The target was an excisionase family DNA binding protein from Mycobacteriales.

Target sequence: MSHDYRFGGICTQCSQAAGHDEGDEVLTVPAVAEWMHVSEKTVYRLVRSHQLEAFKVGTAVRIRRSAVIEYMDTARMGGAA

Starting nanobody, numbered sequentially along the chain: QVQLVESGGGLVQAGGSLRLSCGASGTSFRILNMGWYRQASGKQRELVASIIMEIYIRYADSVKGRFTISRDNAKNTVYLQMNSLKPEDTAVYYCKALVTSDDEPTPYWGQGTQVTVSS

This is the structural model for those sequences.
Amino acid sequence: MSHDYRFGGICTQCSQAAGHDEGDEVLTVPAVAEWMHVSEKTVYRLVRSHQLEAFKVGTAVRIRRSAVIEYMDTARMGGAA
Amino acid sequence: QVQLVESGGGLVQAGGSLRLSCGASGTSFRILNMGWYRQASGKQRELVASIIMEIYIRYADSVKGRFTISRDNAKNTVYLQMNSLKPEDTAVYYCKALVTSDDEPTPYWGQGTQVTVSS
């Protein structure tokens, strides 16, 4: 049910149902790669170059959803093709 | 290659409305986000609104409640409905798409469309 709003647009009632609290979900590298339609190698490269903020839990790399969103909005013209 | 084409800019009186459109075209690409940025004369380009993965919408604080971003996925087109326009909204408005086509996220920009709001 709640996933329909995430797929097709903004949920207008999510702020009332803790949907905004779930907006900073912690993601694995495979999940981020799937979301961005890139390889895991590319996700690790973005983390290593500090373009994508991440942290570790033990040896595992974890990425907050807000970090992925910030990366997508702040990708700058320095890499404009 | 991805090409972005903006339309809908122009001159409007304060309090008026405009609707911008940005269509993305090309081959073998997947769009991760689309958004609108603006650059007023002598200022840095700033985010106005974006749609990320068809799920998350963000607005600059200065336009929240007045501007609405939407997307037509079938046409790879994003729209910006601008209501209650103010002279401070005067700028060149640029469409941006972050795409991936060769395992590399790459930003593409349109050429921009002028929006002028007279008082």

All structures and binding effects were computed rather than measured, and they may be mistaken.

The first variant, p.Glu104Asp + p.Tyr108Trp, left predicted binding essentially unchanged. In CDR3, the shorter Asp104 kept the salt bridge that glutamate had made with the target's Arg45, while neither aromatic residue at 108 engaged the target steadily. The binder moved, and its Trp109 left target Met77. The starting design remained the reference.

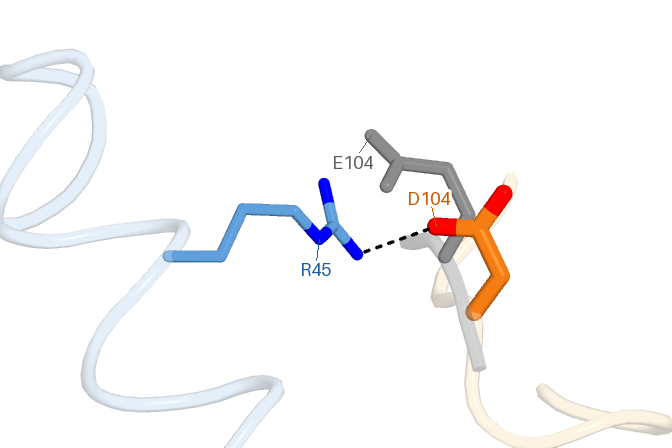
The swap p.Glu104Asp beside target Arg45, with the old side chain gray, the new one orange and target residues blue, as in all close-ups. In every panel, a dashed line is a polar contact in that particular model; the text follows the consensus of the predictions, so the two can differ.

The pair p.Leu32Phe + p.Ile55His was predicted to impair binding and was dropped. Leu32 in CDR1 had rested against the target's Met36 and Met72, whereas Ile55 in CDR2 had no stable partner. A rigid ring may have fitted poorly between the methionines, but the variant could not be placed reliably enough to tell.

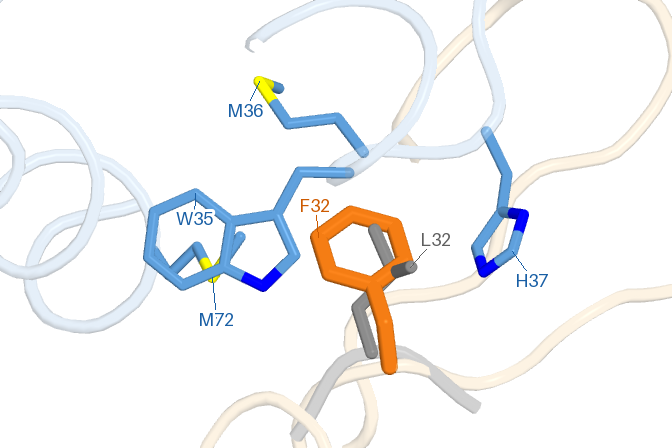
The swap p.Leu32Phe with target Trp35, Met36, His37 and Met72.

With p.Leu98Lys + p.Asp103Ser, predicted binding was much weaker, and no trustworthy arrangement emerged. In the reference, CDR3's Leu98 touched target Met72, and Asp103 hydrogen-bonded to target Ser39 and Thr42. Placing a charge against methionine or removing the carboxylate could each have been costly, and neither swap was kept.

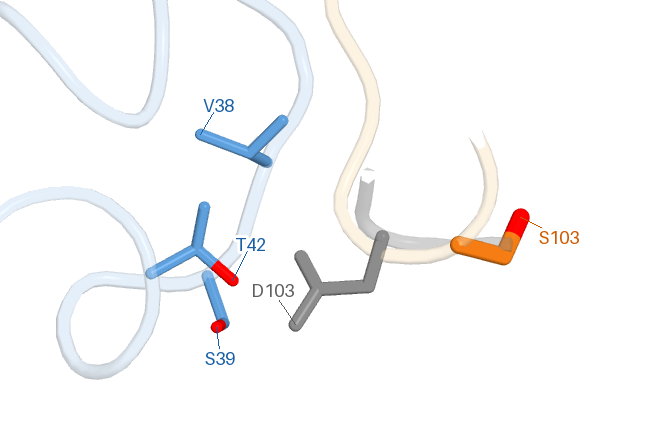
The swap p.Asp103Ser with target Val38, Ser39 and Thr42, the variant laid onto the earlier design's pose.

Computed binding went up with the CDR1 swaps p.Arg30His + p.Asn33Ser, which became the reference. His30 lay against target His37, as arginine had. The smaller Ser33 kept the hydrogen bond to the backbone of target Met72 but gave up the one to Asp73. As the binder resettled, its Ile52 reached target Asp73 and its Thr100 bonded to the Met36 backbone, while its Tyr37 and Lys96 lost their bonds to the target backbone. The benefit may have come from this reseating and could not be assigned to either swap.

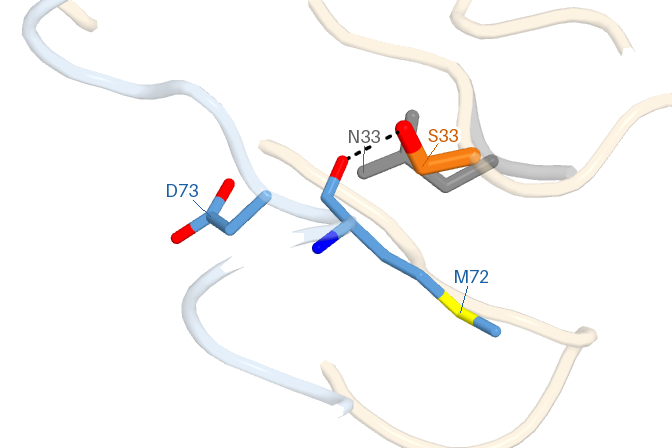
The swap p.Asn33Ser with target Met72 and Asp73.

Next, p.Ser50Thr in CDR2 was predicted to boost binding and was carried forward. Serine had hydrogen-bonded to target Asp73, whereas threonine, with its extra methyl group, only grazed that residue. The contacts did not explain the gain.

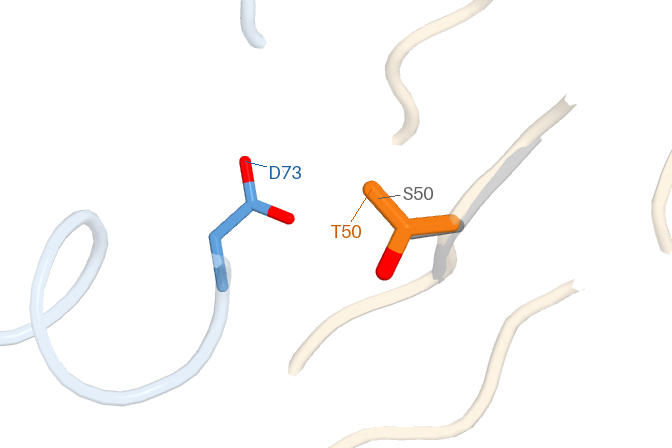
The swap p.Ser50Thr near target Asp73, the old binder laid onto the new pose.

The variant p.Tyr56Gln + p.Lys96Gln was computed to be highly unfavorable and was discarded. Tyr56 in CDR2 had lain against target Trp35 and Ile69, and glutamine retained only Ile69. Unlike the lysine, Gln96 in CDR3 engaged target Arg76, as did the binder's Tyr37 and Thr50. However, the displaced binder lost hydrogen bonds from its Ser33, Thr100 and Asp103 to the target backbone, apparently a poor trade.

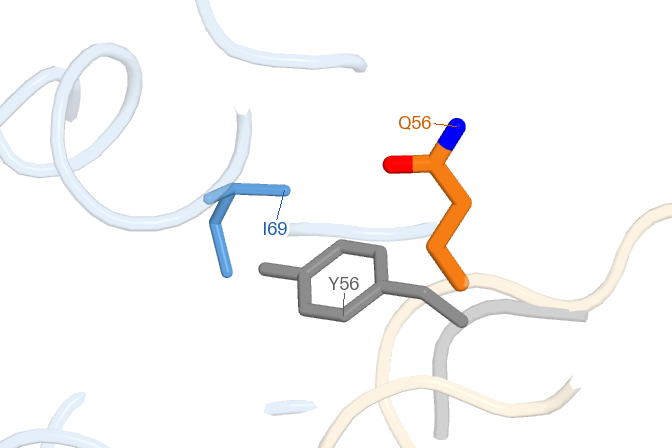
The swap p.Tyr56Gln with target Ile69, the old binder laid onto the new pose.

Predicted binding was weaker for p.His30Tyr + p.Tyr56Glu, so the reference stood. Tyr30 preserved the contact with target His37, but Glu56 lost Trp35 and scarcely reached Ile69. The binder shifted, and its Arg58 gained a salt bridge to target Glu70. A carboxylate was probably a poor substitute for a ring on this nonpolar patch.

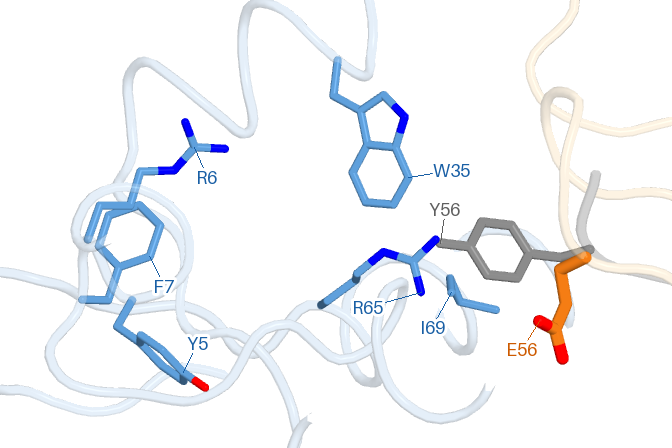
The swap p.Tyr56Glu with target Tyr5, Arg6, Phe7, Trp35, Arg65 and Ile69.

Together, p.Ile57Thr + p.Leu98Phe were predicted to improve binding and formed the new reference. Thr57 in CDR2 retained the main-chain hydrogen bond with target Arg6, which needs no particular side chain. Phe98 covered target Tyr71 as well as the Met72 that leucine had touched, and the binder's Tyr56 picked up target Thr12. Broader nonpolar coverage by the ring was a plausible cause, although the swaps were not tested apart.

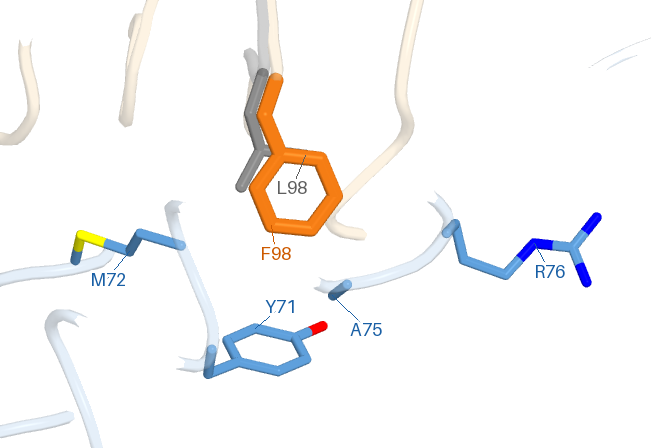
The swap p.Leu98Phe with target Tyr71, Met72, Ala75 and Arg76.

Computed binding went down sharply with p.Phe98Met + p.Asp103Tyr, which yielded no dependable model of the complex and was set aside. It removed both the ring over target Tyr71 and Met72 and the carboxylate beside Ser39 and Thr42. A bulky tyrosine seemed unlikely to reproduce aspartate's short-range hydrogen bonds.

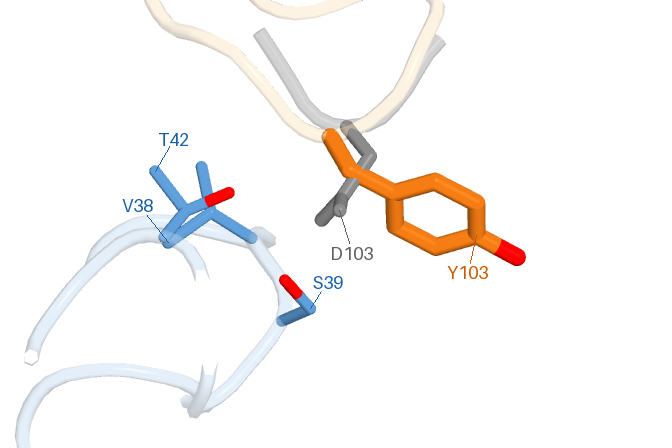
The swap p.Asp103Tyr with target Val38, Ser39 and Thr42.

The combination p.Arg58Asn + p.Pro105Met was predicted to diminish binding greatly and was not retained. Arg58 in CDR2 had linked target His3 and Tyr5, in the N-terminal loop, with a salt bridge to helical Asp73; asparagine merely brushed Asp73. The binder's Ile52, Tyr56 and Thr57 also lost contacts with that loop region. In CDR3, Met105 added target Leu46 to proline's partners, Val38 and Tyr71, but any benefit was apparently outweighed.

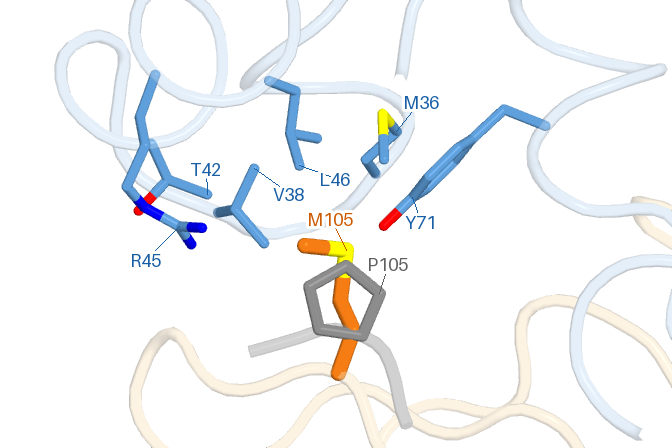
The swap p.Pro105Met with target Met36, Val38, Thr42, Arg45, Leu46 and Tyr71.

On its own, p.Tyr56Phe made predicted binding weaker, so tyrosine stayed. Phenylalanine still touched target Arg65 and Ile69, but without the hydroxyl it lost the hydrogen bond to Arg65, along with contacts to Phe7 and Thr12. The binder's Ile52, Ile55 and Thr57 let go of target Tyr5, Phe7 and Arg6, respectively. With the glutamine and glutamate results, this suggested that the site wanted both ring and hydroxyl.

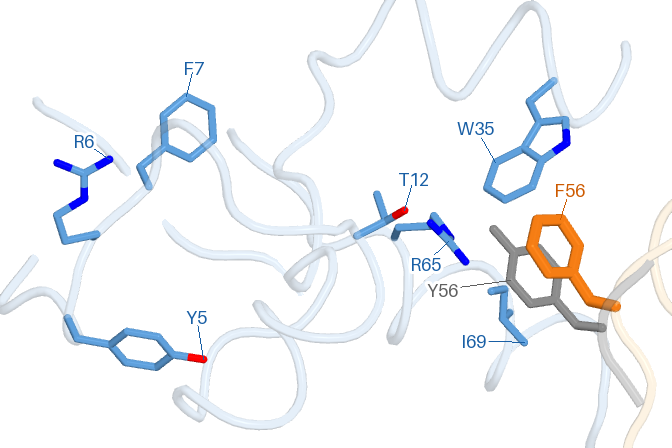
The swap p.Tyr56Phe with target Tyr5, Arg6, Phe7, Thr12, Trp35, Arg65 and Ile69.

Two smaller side chains, p.Ile52Val + p.Pro105Ala, were computed to be unfavorable and were not adopted. Val52 in CDR2 kept target Ile69, Met72 and Asp73 but fell short of Tyr5, while Ala105 lost Val38 and hardly met Tyr71. The binder's Arg58 and Thr100 also parted from target His3 and His37, respectively. Both swaps probably left nonpolar surface less well covered.

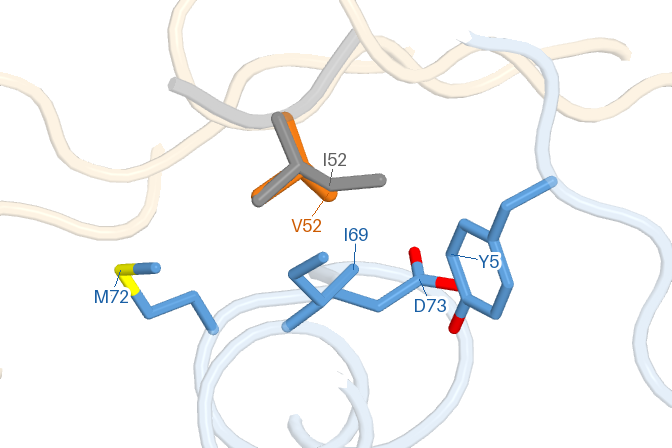
The swap p.Ile52Val with target Tyr5, Ile69, Met72 and Asp73.

For p.His30Ser + p.Ile52Lys, predicted binding was far weaker, and the reference was kept. Ser30 still touched target His37 but lacked the hydrogen bond that histidine made in this reference. Lys52 formed a salt bridge with target Asp73 yet lost Tyr5, and the repositioned binder gave up contacts with target Arg6, Phe7 and Thr12. The new charge pair apparently could not repay those losses.

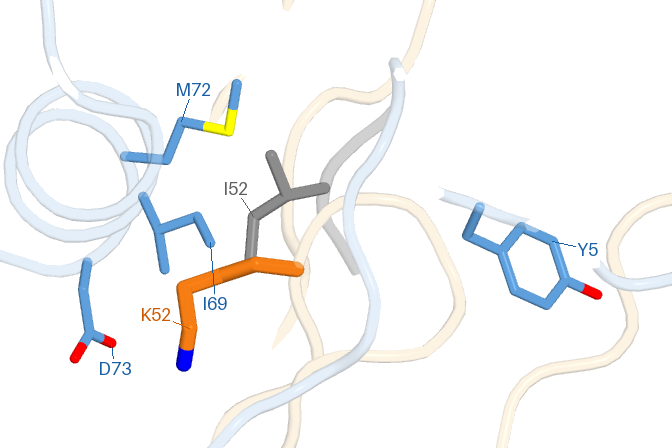
The swap p.Ile52Lys with target Tyr5, Ile69, Met72 and Asp73.

The variant p.Ile52Phe + p.Ile55Thr was predicted to impair binding severely and was abandoned. Phe52 kept target Ile69 and Met72 but lost Tyr5 and Asp73, and polar Thr55 lost isoleucine's contact with Phe7. The binder settled differently, gaining contacts through its Arg58 and Lys96 while its Ser33 and Met53 left target Met72. Every replacement at 52 had lost target Tyr5, hinting that isoleucine's shape mattered, although each came with another swap.

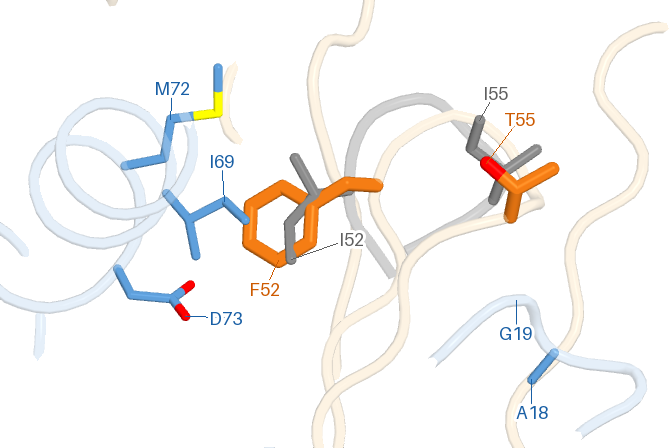
The swaps p.Ile52Phe + p.Ile55Thr with target Ala18, Gly19, Ile69, Met72 and Asp73, the old binder laid onto the new pose.

With p.Ser33Asn + p.Asp103Ala, computed binding went down steeply, the binder's placement became uncertain, and the reference held. Ser33 had bonded to the backbone of target Met72, but so had asparagine in the starting design. Suspicion therefore fell mainly on Ala103, whose methyl group could not hydrogen-bond to target Ser39 or Thr42.

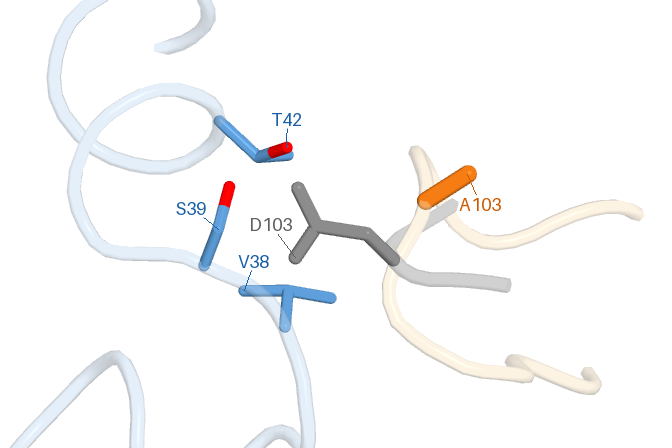
The swap p.Asp103Ala with target Val38, Ser39 and Thr42.

The swaps p.Arg58Lys + p.Glu104Gln were predicted to diminish binding and were left behind. Lys58 preserved the salt bridge to target Asp73 but not the contacts with His3 and Tyr5, and the binder's Thr57 lost its bond to target Arg6. Neutral Gln104 no longer paired with target Arg45. Either arginine's broad guanidinium group or the charge at 104 may have been missed.

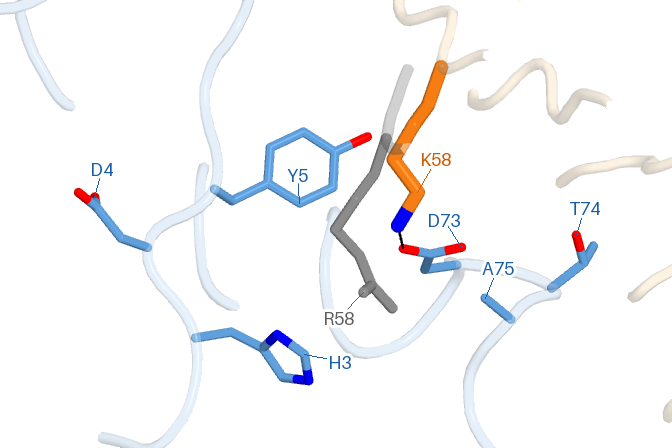
The swap p.Arg58Lys with target His3, Asp4, Tyr5, Asp73, Thr74 and Ala75.

Predicted binding was about the same with p.Ile55Val. Valine met target Phe7 as isoleucine had, suggesting that a smaller branched hydrophobic residue sufficed there. The reference kept isoleucine.

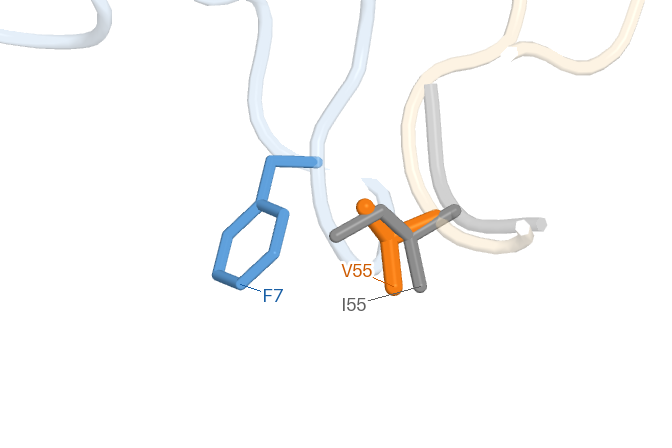
The swap p.Ile55Val beside target Phe7.

In CDR3, p.Pro107Ala was computed to be neutral and was not carried forward. Neither residue had a lasting partner on the target. The binder's Arg58 lost its hydrogen bond to target His3 and its Thr100 left target His37, suggesting that these particular contacts were dispensable.

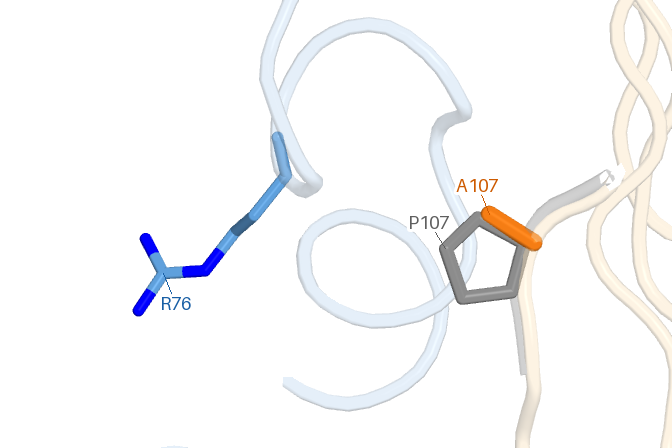
The swap p.Pro107Ala with target Arg76.

The single swap p.Arg58Thr made predicted binding much weaker and was rejected. Short, neutral threonine reached none of arginine's partners, target His3, Tyr5 and Asp73, and the binder's Ile52, Ile55 and Tyr56 lost target Tyr5, Phe7 and Thr12, respectively. This isolated the importance of Arg58, which probably helped hold the target's N-terminal loop against CDR2.

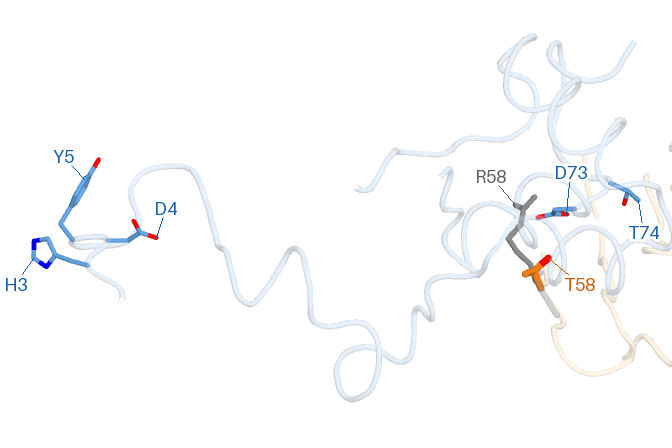
The swap p.Arg58Thr with target His3, Asp4, Tyr5, Asp73 and Thr74.

The best design overall carried p.Arg30His + p.Asn33Ser + p.Ser50Thr + p.Ile57Thr + p.Leu98Phe. Its predicted binding was far stronger than that of the starting nanobody, although the modelled interface was only moderately confident.

Final sequence: QVQLVESGGGLVQAGGSLRLSCGASGTSFHILSMGWYRQASGKQRELVATIIMEIYTRYADSVKGRFTISRDNAKNTVYLQMNSLKPEDTAVYYCKAFVTSDDEPTPYWGQGTQVTVSS

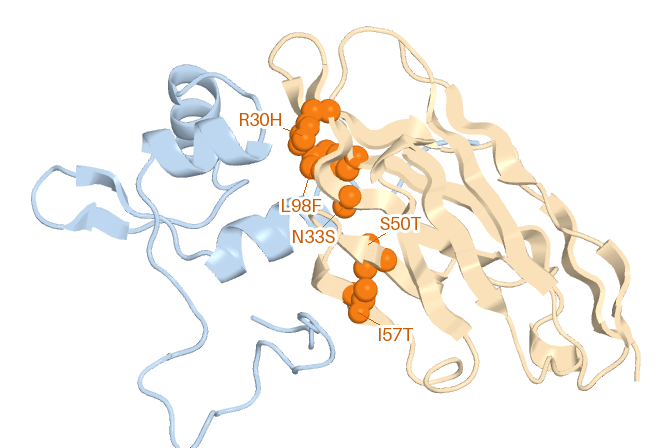
The whole final complex, with the target pale blue, the binder pale orange and the side chains that differ from the start as orange spheres.

The predictions favored nonpolar cover for the target's helical surface around Met36, Ile69, Tyr71 and Met72, supplied by the binder's Leu32, Ile52, Met53, Phe98 and Pro105. They also favored a CDR2 that held the target's N-terminal loop: arginine at 58 to link target Tyr5 with Asp73, tyrosine at 56 with its hydroxyl toward target Arg65, and isoleucine or valine at 55 against target Phe7. Arg58 and Tyr56 were the residues most clearly needed, since each was replaced alone at a predicted cost.

Among the other polar positions, the predictions favored aspartate at binder position 103 for target Ser39 and Thr42, as every variant lacking it lost a reliable pose, albeit always alongside another swap. Either acidic residue appeared to serve at 104, opposite target Arg45. Histidine at 30 with serine at 33 was preferred, as was threonine at 50. The changes to avoid, by these predictions, were shortening Arg58, removing the ring or hydroxyl of Tyr56, replacing Asp103, resizing Ile52, and putting charges on the nonpolar surface, even where a new salt bridge formed.